# Mutating a nanobody against a single-stranded DNA-binding protein

The target is a single-stranded DNA-binding protein from the Cyanobacteriota/Melainabacteria group.

Target sequence: MSSNNQIVLIGRIGNEVNETLRYVNGTAVSEVSLAVNRPGRNRDGERITDWVRCEFWDRQAEVLSQYAQKGGLISVAGALRIDSWEKDGQRRQKVFVRAHHFEFLGARQRHEEAAPAEAAA

Starting nanobody, numbered sequentially: QVQLQESGGGSVQPGGSLTLSCAASGYTFSKYIMGWFRQAPGKENEGVAAISRYGLVTTYADSVKGRFTISRDNAKDTVYLRMNSLKPEDTAIYYCASTKNVLDLGTNYDYWGQGTQVTVSS

Predicted starting complex, target first:
Amino acid sequence: MSSNNQIVLIGRIGNEVNETLRYVNGTAVSEVSLAVNRPGRNRDGERITDWVRCEFWDRQAEVLSQYAQKGGLISVAGALRIDSWEKDGQRRQKVFVRAHHFEFLGARQRHEEAAPAEAAA
Amino acid sequence: QVQLQESGGGSVQPGGSLTLSCAASGYTFSKYIMGWFRQAPGKENEGVAAISRYGLVTTYADSVKGRFTISRDNAKDTVYLRMNSLKPEDTAIYYCASTKNVLDLGTNYDYWGQGTQVTVSS
């Protein structure tokens, strides 16, 4: 029986994705800090933003490292992952979406260049 | 057995152009980062250019930016270095190399070719 672990988000890129690019055994990995707004506003009239860590691998990581722009709108589909480890006697956790699909959304890009829409690899 | 074989070297006048090729065999080429390195007489081996598995990310030494272009064809298991506006200081033995570690110009690559001579002289 397969688990039902599915996350779908639309949000804006909050980091310089090219600076996160790294390689694990020849496979590219990159990260997006995705700003996901909750519906409505708090008591002070401000938007509530959830910052979701998204991890991309392989071709998608390279595409995002080259074409993602801070503030750009994207959709992300993947699975929730929780990595745990111990450092200096303390348990640590990393909660993130392990993405298998994304698409660039919106038209906030400059006219000179359009990034490719990327389906799952 | 992994093998990398460079070709396309030769002699050319300053300002000329050459394209180097490196054919790979004995492994799954498309899973490796590829690099070009060079060693001039009396000098240490230096990184020239590197290219990611899918060819979407490249890096170049400052000395060759704008003149050299690295590319790859994963269907042909081949990486290329197109060299334009060649200068006498580009004279060296050129090596291709492959790694799964990092996309950079450091010499810590896993597999290396035999080299091909490029000579730029009047």
């Amino acid at each position: 029986m397969s688990s039902n672990n599915q996350i779908v988000l639309i949000g804006r890129i909050g980091n310089e994705v090219n600076e996160t690019l790294r390689y694990v055994n020849g496979t590219a990995v990159s990260e997006v800090s995705l700003a996901v707004n909750r519906p409505g506003r708090n008591r002070d009239g401000e938007r509530i933003t959830d910052w979701v860590r998204c991890e991309f691998w392989d071709r998608q990581a390279e595409v995002l490292s080259q074409y993602a722009q801070k503030g750009g709108l994207i959709s992300v589909a993947g699975a929730l992952r929780i990595d745990s480890w111990e450092k200096d006697g303390q348990r640590r956790q990393k909660v993130f979406v392990r993405a298998h699909h994304f698409e660039f959304l919106g038209a906030r890009q400059r006219h000179e260049e359009a990034a490719p829409a990327e389906a799952a690899a | 057995q992994v093998q990398l074989q460079e070709s396309g070297g030769g002699s050319v006048q300053p300002g000329g152009s050459l394209t180097l090729s490196c054919a790979a065999s004995g492994y799954t080429f498309s899973k490796y980062i590829m690099g070009w390195f060079r060693q001039a007489p009396g000098k240490e081996n230096e990184g020239v250019a590197a290219i990611s598995r899918y060819g979407l990310v490249t890096t170049y030494a400052d000395s060759v930016k704008g003149r050299f272009t690295i590319s790859r064809d994963n269907a042909k298991d081949t990486v290329y270095l197109r060299m334009n506006s060649l200068k006498p200081e580009d004279t060296a033995i050129y090596y291709c190399a492959s790694t799964k570690n990092v996309l950079d110009l450091g010499t810590n690559y896993d597999y290396w070719g035999q080299g091909t001579q490029v000579t730029v002289s009047s």

Every structure and change in binding here comes from computation, not experiment.

## 1. S52→K

The nanobody's S52, in CDR2, hydrogen-bonds to the target's E62. With lysine there, predicted binding is much weaker, and no reliable pose emerges. Lysine's charge should suit a glutamate, so its length may be the problem.

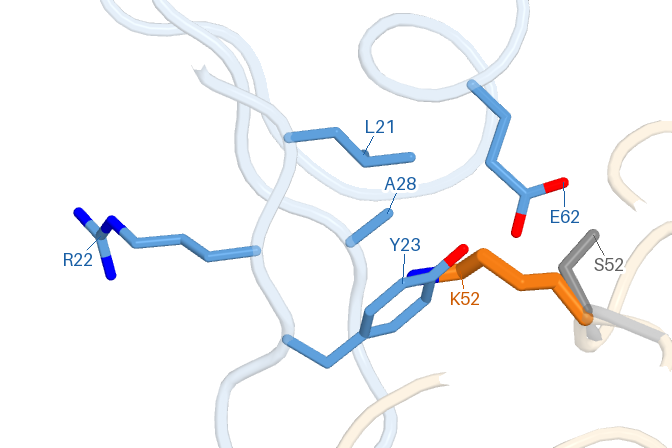
S52→K laid onto the parent's pose near target Y23 and E62, with old side chains gray, new ones orange and target residues blue. These views use one predicted model apiece and draw its polar contacts as dashes; a bond that most other predictions lack is treated as absent in the text.

## 2. S52→T

Threonine keeps the hydroxyl that serine offers target E62 and adds a methyl group. This is predicted to weaken binding greatly, leaving the pose uncertain. Even a small branch may crowd this spot.

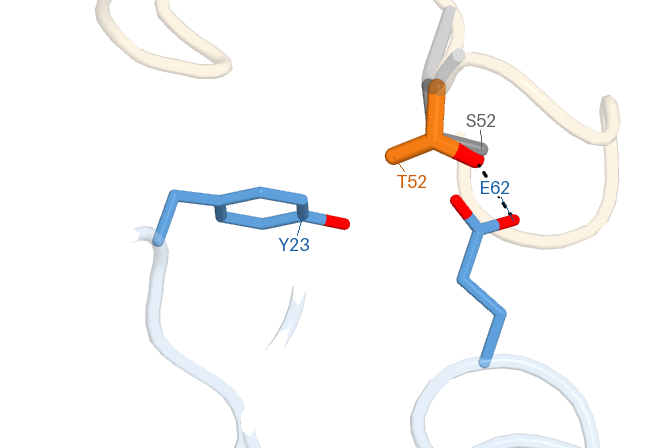
S52→T with target Y23 and E62.

## 3. R53→G + L56→G + L103→I

In CDR2, R53 forms a salt bridge with target D58 and hydrogen-bonds to G26 and T27, while L56 lies against target R59 and E62. CDR3's L103 touches target Y23.

Predicted binding falls sharply, with no dependable pose. The glycines remove contacting side chains and may loosen the loop, but no single mutation can be blamed.

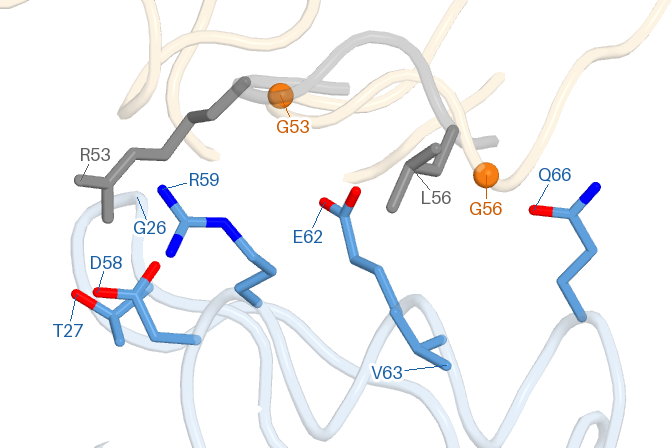
R53→G and L56→G with target G26, T27, D58, R59 and E62.

## 4. S52→T + R53→K + G55→R

These CDR2 mutations replace the serine bonded to target E62, the arginine paired with target D58, and a glycine that grazes E62. The mutant has far weaker predicted binding and no clear placement. S52→T does that alone, so we learn little about the others.

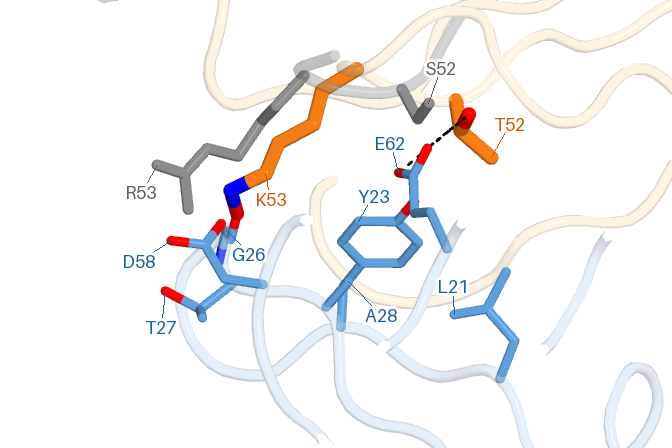
R53→K and S52→T with target Y23, G26, D58 and E62.

## 5. L56→A

L56 rests against R59 and E62 on a target helix, and its backbone hydrogen-bonds to Q66. Alanine is predicted to weaken binding severely, and the pose becomes unreliable. A methyl group probably covers too little of the helix.

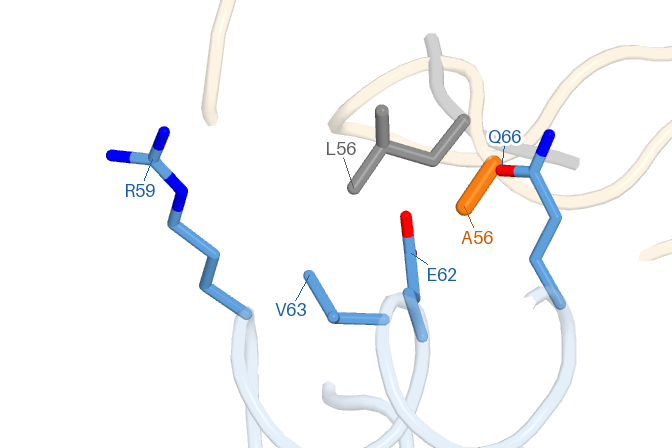
L56→A with target R59, E62, V63 and Q66.

## 6. S52→F

An aromatic ring replaces the hydroxyl bonded to target E62. Predicted binding is much weaker, with no trustworthy pose. Lysine, threonine and phenylalanine differ chemically but all exceed serine in size, which suggests a shortage of room.

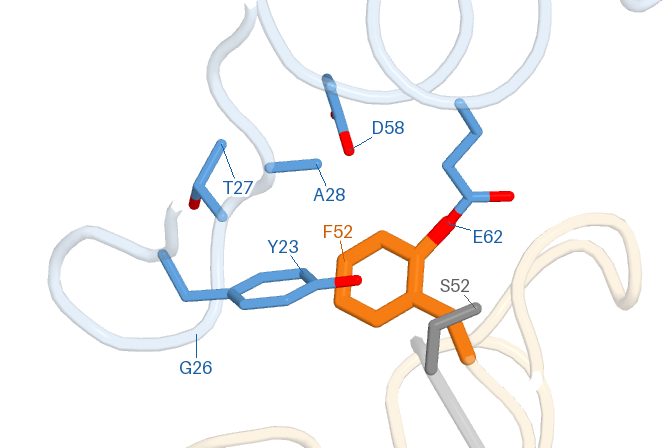
S52→F with target Y23, D58 and E62.

## 7. L56→I

The leucine against target R59 and E62 becomes its isomer, branched closer to the backbone. Predicted binding is stronger, and this mutant becomes the parent sequence.

I56 keeps those contacts and adds target V63, while touching Q66 without the backbone hydrogen bond. The nanobody's S52 also nestles against E62. Isoleucine's shape likely fits this helix better, with V63 as a hydrophobic partner.

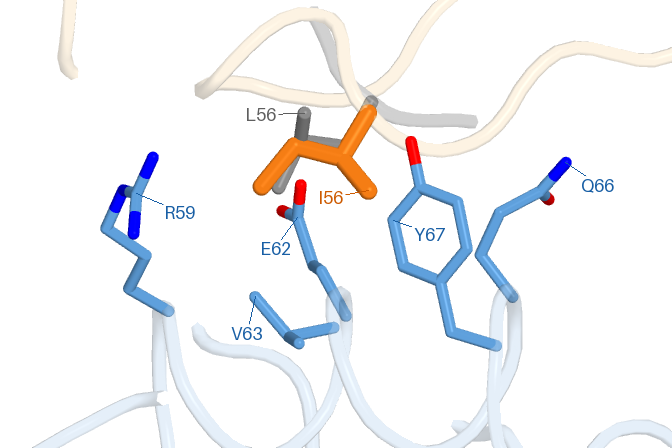
L56→I with target R59, E62, V63 and Q66.

## 8. V57→Y

CDR2's V57 touches target L21 and E62. Tyrosine leaves predicted binding about the same, so the parent sequence stays.

The ring keeps L21 and reaches N18, S65 and Q66, but gives up E62. Meanwhile, the nanobody's R53 loses its bond to target T27, and its K100 lets go of target N25 and the G26 backbone. Gains and losses may cancel.

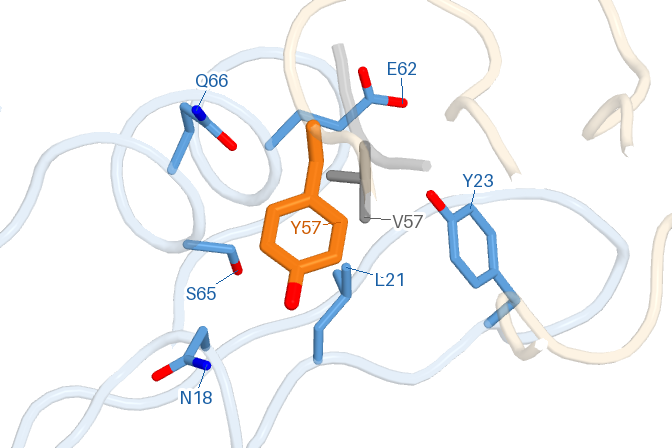
V57→Y with target N18, L21, S65 and Q66.

## 9. Y54→P

CDR2's Y54 hydrogen-bonds to target D58 and lies against D58, R59 and E62. Proline is predicted to weaken binding drastically, and no convincing pose remains. It removes the broad ring and restricts the backbone, and either could matter.

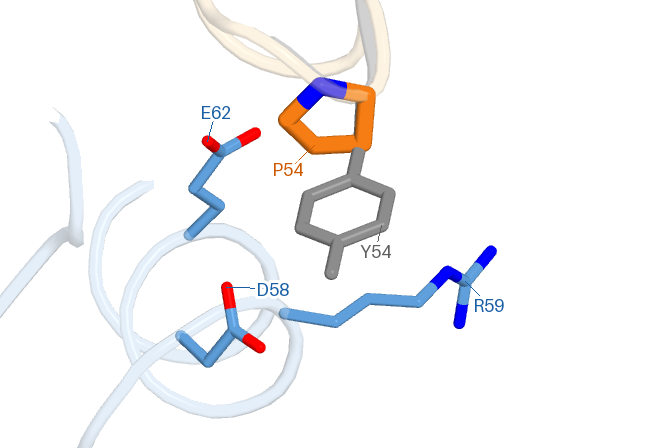
Y54→P laid onto the parent's pose beside target D58, R59 and E62.

## 10. I33→P

I33, in CDR1, leans on target Y23. With proline, predicted binding is weaker.

P33 makes no lasting target contact. The nanobody's R53 also loses target G26, and S52 no longer fits snugly against target E62, suggesting that the disturbance spreads to CDR2.

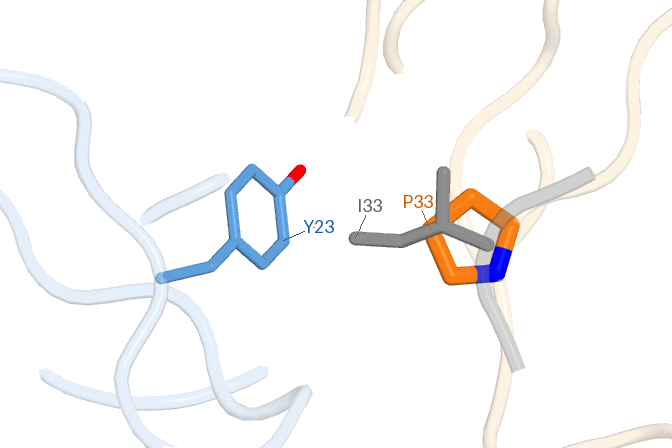
I33→P with target Y23.

## 11. I33→P + S52→G + V57→Y

In the parent sequence, I33 touches target Y23, S52 bonds to target E62, and V57 meets target L21 and E62. Together, these mutations are predicted to strengthen binding, and all three carry forward.

P33 now reaches Y23, and G52 only brushes Y23 and E62. Y57 spreads across N18, L21, E62, S65 and Q66. The backbones of I56 and Y57 hydrogen-bond to target E62, and that of the nanobody's T58 to Q66. R53 gains target Y23 but loses its T27 bond and D58 salt bridge.

Neither I33→P nor V57→Y helps alone. Glycine may let the loop settle closer and accommodate them, but it is never tested alone, so the credit belongs to the combination.

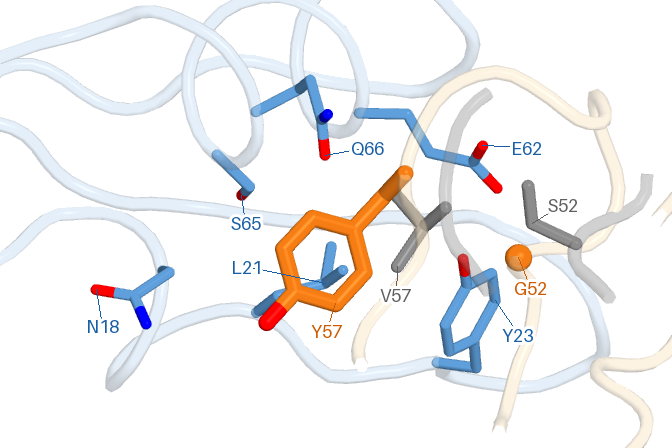
V57→Y and S52→G with target N18, L21, Y23, E62, S65 and Q66.

## 12. I56→F

I56 covers target R59, E62 and V63. A phenylalanine here makes predicted binding much weaker.

F56 retains those contacts and the backbone bond to E62, and even reaches target P116, so the contacts do not explain the drop. Alongside the alanine result, it suggests a preference for medium-sized aliphatic side chains.

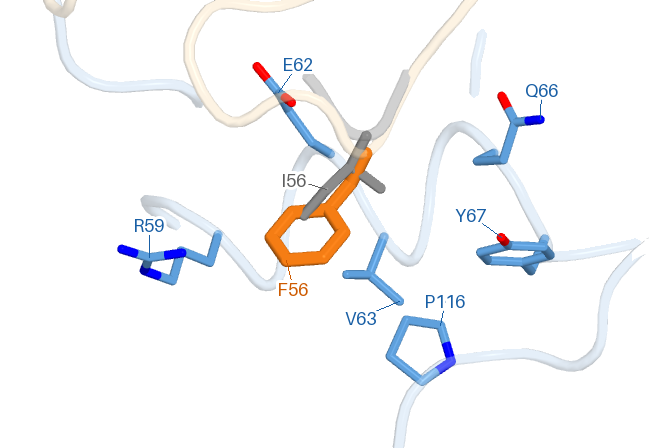
I56→F with target R59, E62, V63 and P116.

## 13. Y54→P

In the current parent sequence, Y54 still meets target D58, R59 and E62, and its backbone also bonds to E62. Proline again gives far weaker predicted binding and an unresolved pose. Besides lacking the ring, it has no backbone NH to donate to a glutamate.

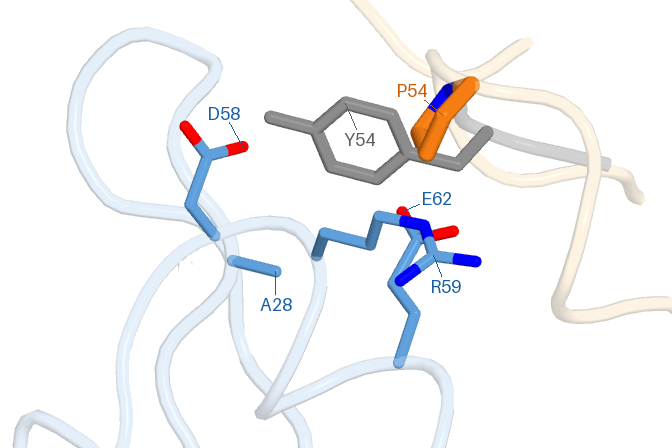
Y54→P with target A28, D58, R59 and E62.

## 14. Y54→F

This mutation keeps the ring but removes the hydroxyl that bonds to target D58. It is predicted to strengthen binding and joins the parent sequence.

F54 preserves the contacts with D58, R59 and E62, including the backbone bond. The nanobody's R53 regains its salt bridge with D58, perhaps because the hydroxyl no longer competes for that carboxylate.

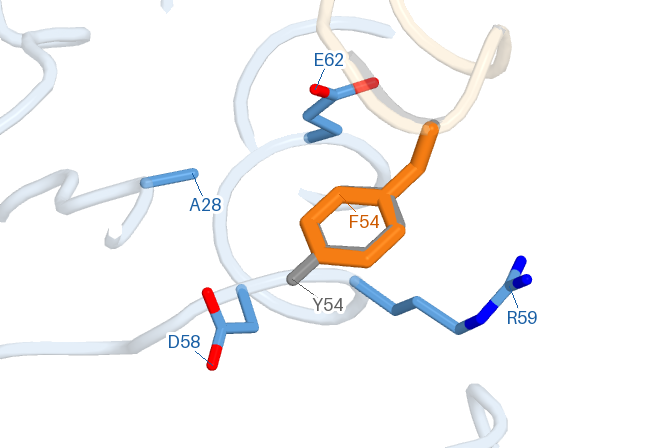
Y54→F with target A28, D58, R59 and E62.

## 15. F54→S

Serine puts a small polar group where the ring lies against target D58, R59 and E62. Predicted binding drops steeply, and the nanobody cannot be placed reliably. Across the variants at 54, the ring appears to matter far more than a hydroxyl.

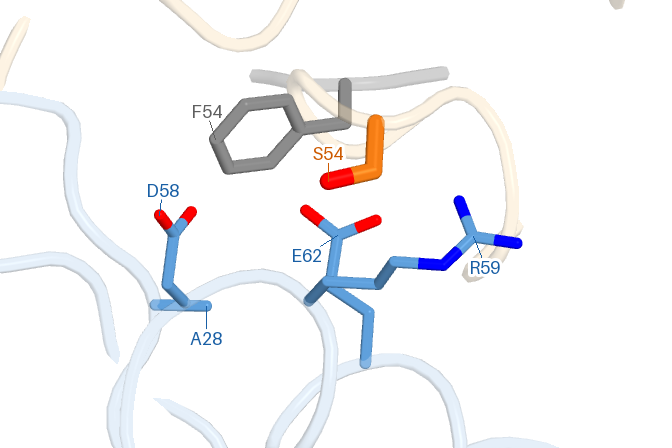
F54→S with target A28, D58, R59 and E62.

## 16. G106→T

G106, in CDR3, has no persistent contact with the target. Predicted binding is essentially unchanged by threonine, which is not kept. T106 also stays clear of the target, and a new bond from the R53 backbone to target Y23 brings no evident benefit.

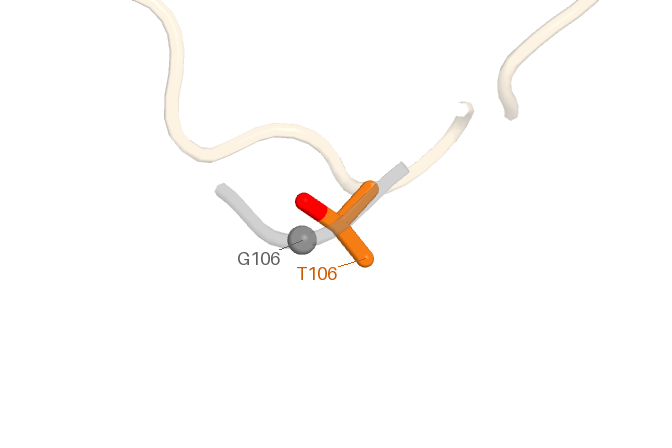
G106→T, with no target residue near enough to draw.

## 17. L105→F

Neighbouring L105 also lacks a steady target contact. Phenylalanine makes no real difference to predicted binding, and leucine stays. The ring finds no partner either, probably because this part of CDR3 lies outside the interface.

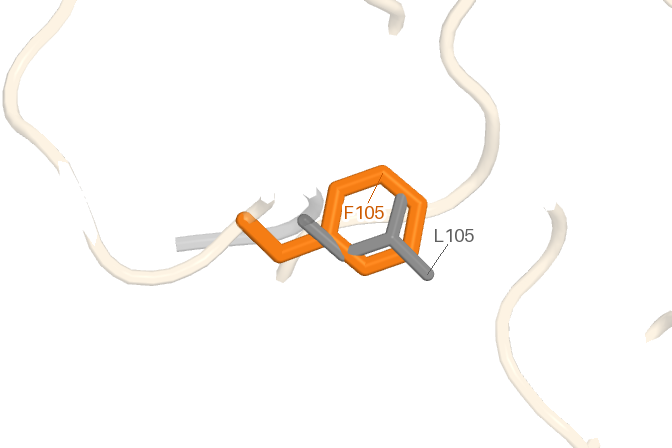
L105→F, with no target residue within drawing range.

## 18. K31→Q + G52→N + I56→K

CDR1's K31 touches target G26, G52 skims target Y23 and E62, and I56 covers target R59, E62 and V63. The trio is predicted to weaken binding greatly, leaving no credible pose. Asparagine may crowd position 52, and lysine brings a positive charge near R59, but their effects cannot be separated from each other or from K31→Q.

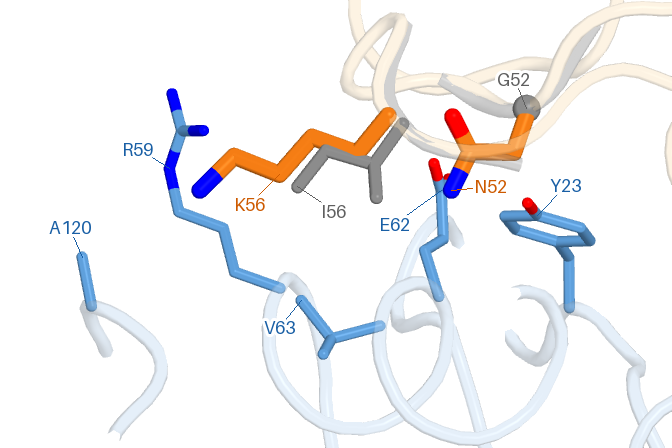
I56→K and G52→N laid onto the parent's pose near target Y23, R59, E62 and V63.

## What this target wants

The best design is mutant 14, carrying I33→P + S52→G + Y54→F + L56→I + V57→Y. Its predicted binding is much stronger than the starting nanobody's, and its interface is modelled with confidence.

Final sequence: QVQLQESGGGSVQPGGSLTLSCAASGYTFSKYPMGWFRQAPGKENEGVAAIGRFGIYTTYADSVKGRFTISRDNAKDTVYLRMNSLKPEDTAIYYCASTKNVLDLGTNYDYWGQGTQVTVSS

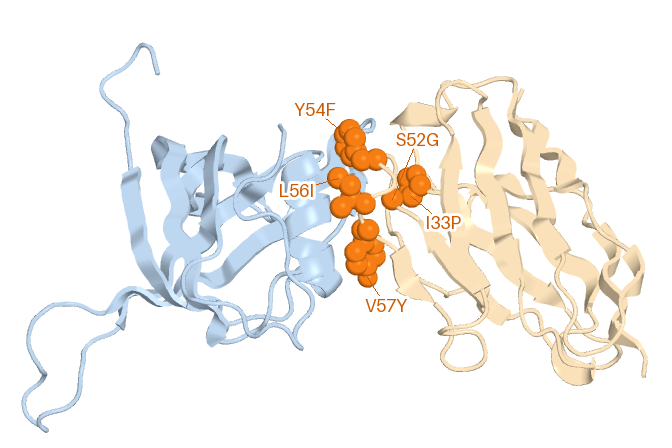
The final complex, with the target pale blue, the nanobody pale orange and mutated side chains as orange spheres.

The predictions favor a CDR2 that hugs the target helix running from R59 to Q66. Backbone groups at nanobody positions 53, 54, 56 and 57 hydrogen-bond to target E62, and the backbone at 58 bonds to Q66. The preferred side chains are phenylalanine at 54, against target D58 and R59, and isoleucine at 56, reaching target V63. Arginine at 53 supplies the salt bridge to D58, though it is never mutated alone.

Glycine at 52, proline at 33 and tyrosine at 57 are favored as a set. The nanobody's P33, R53, N101 and L103 gather around target Y23, while K31 meets target G26.

The predictions argue against anything larger than serine at 52, losing the ring at 54, and either alanine or phenylalanine at 56. The larger side chains tried at 105 and 106 offer no predicted gain.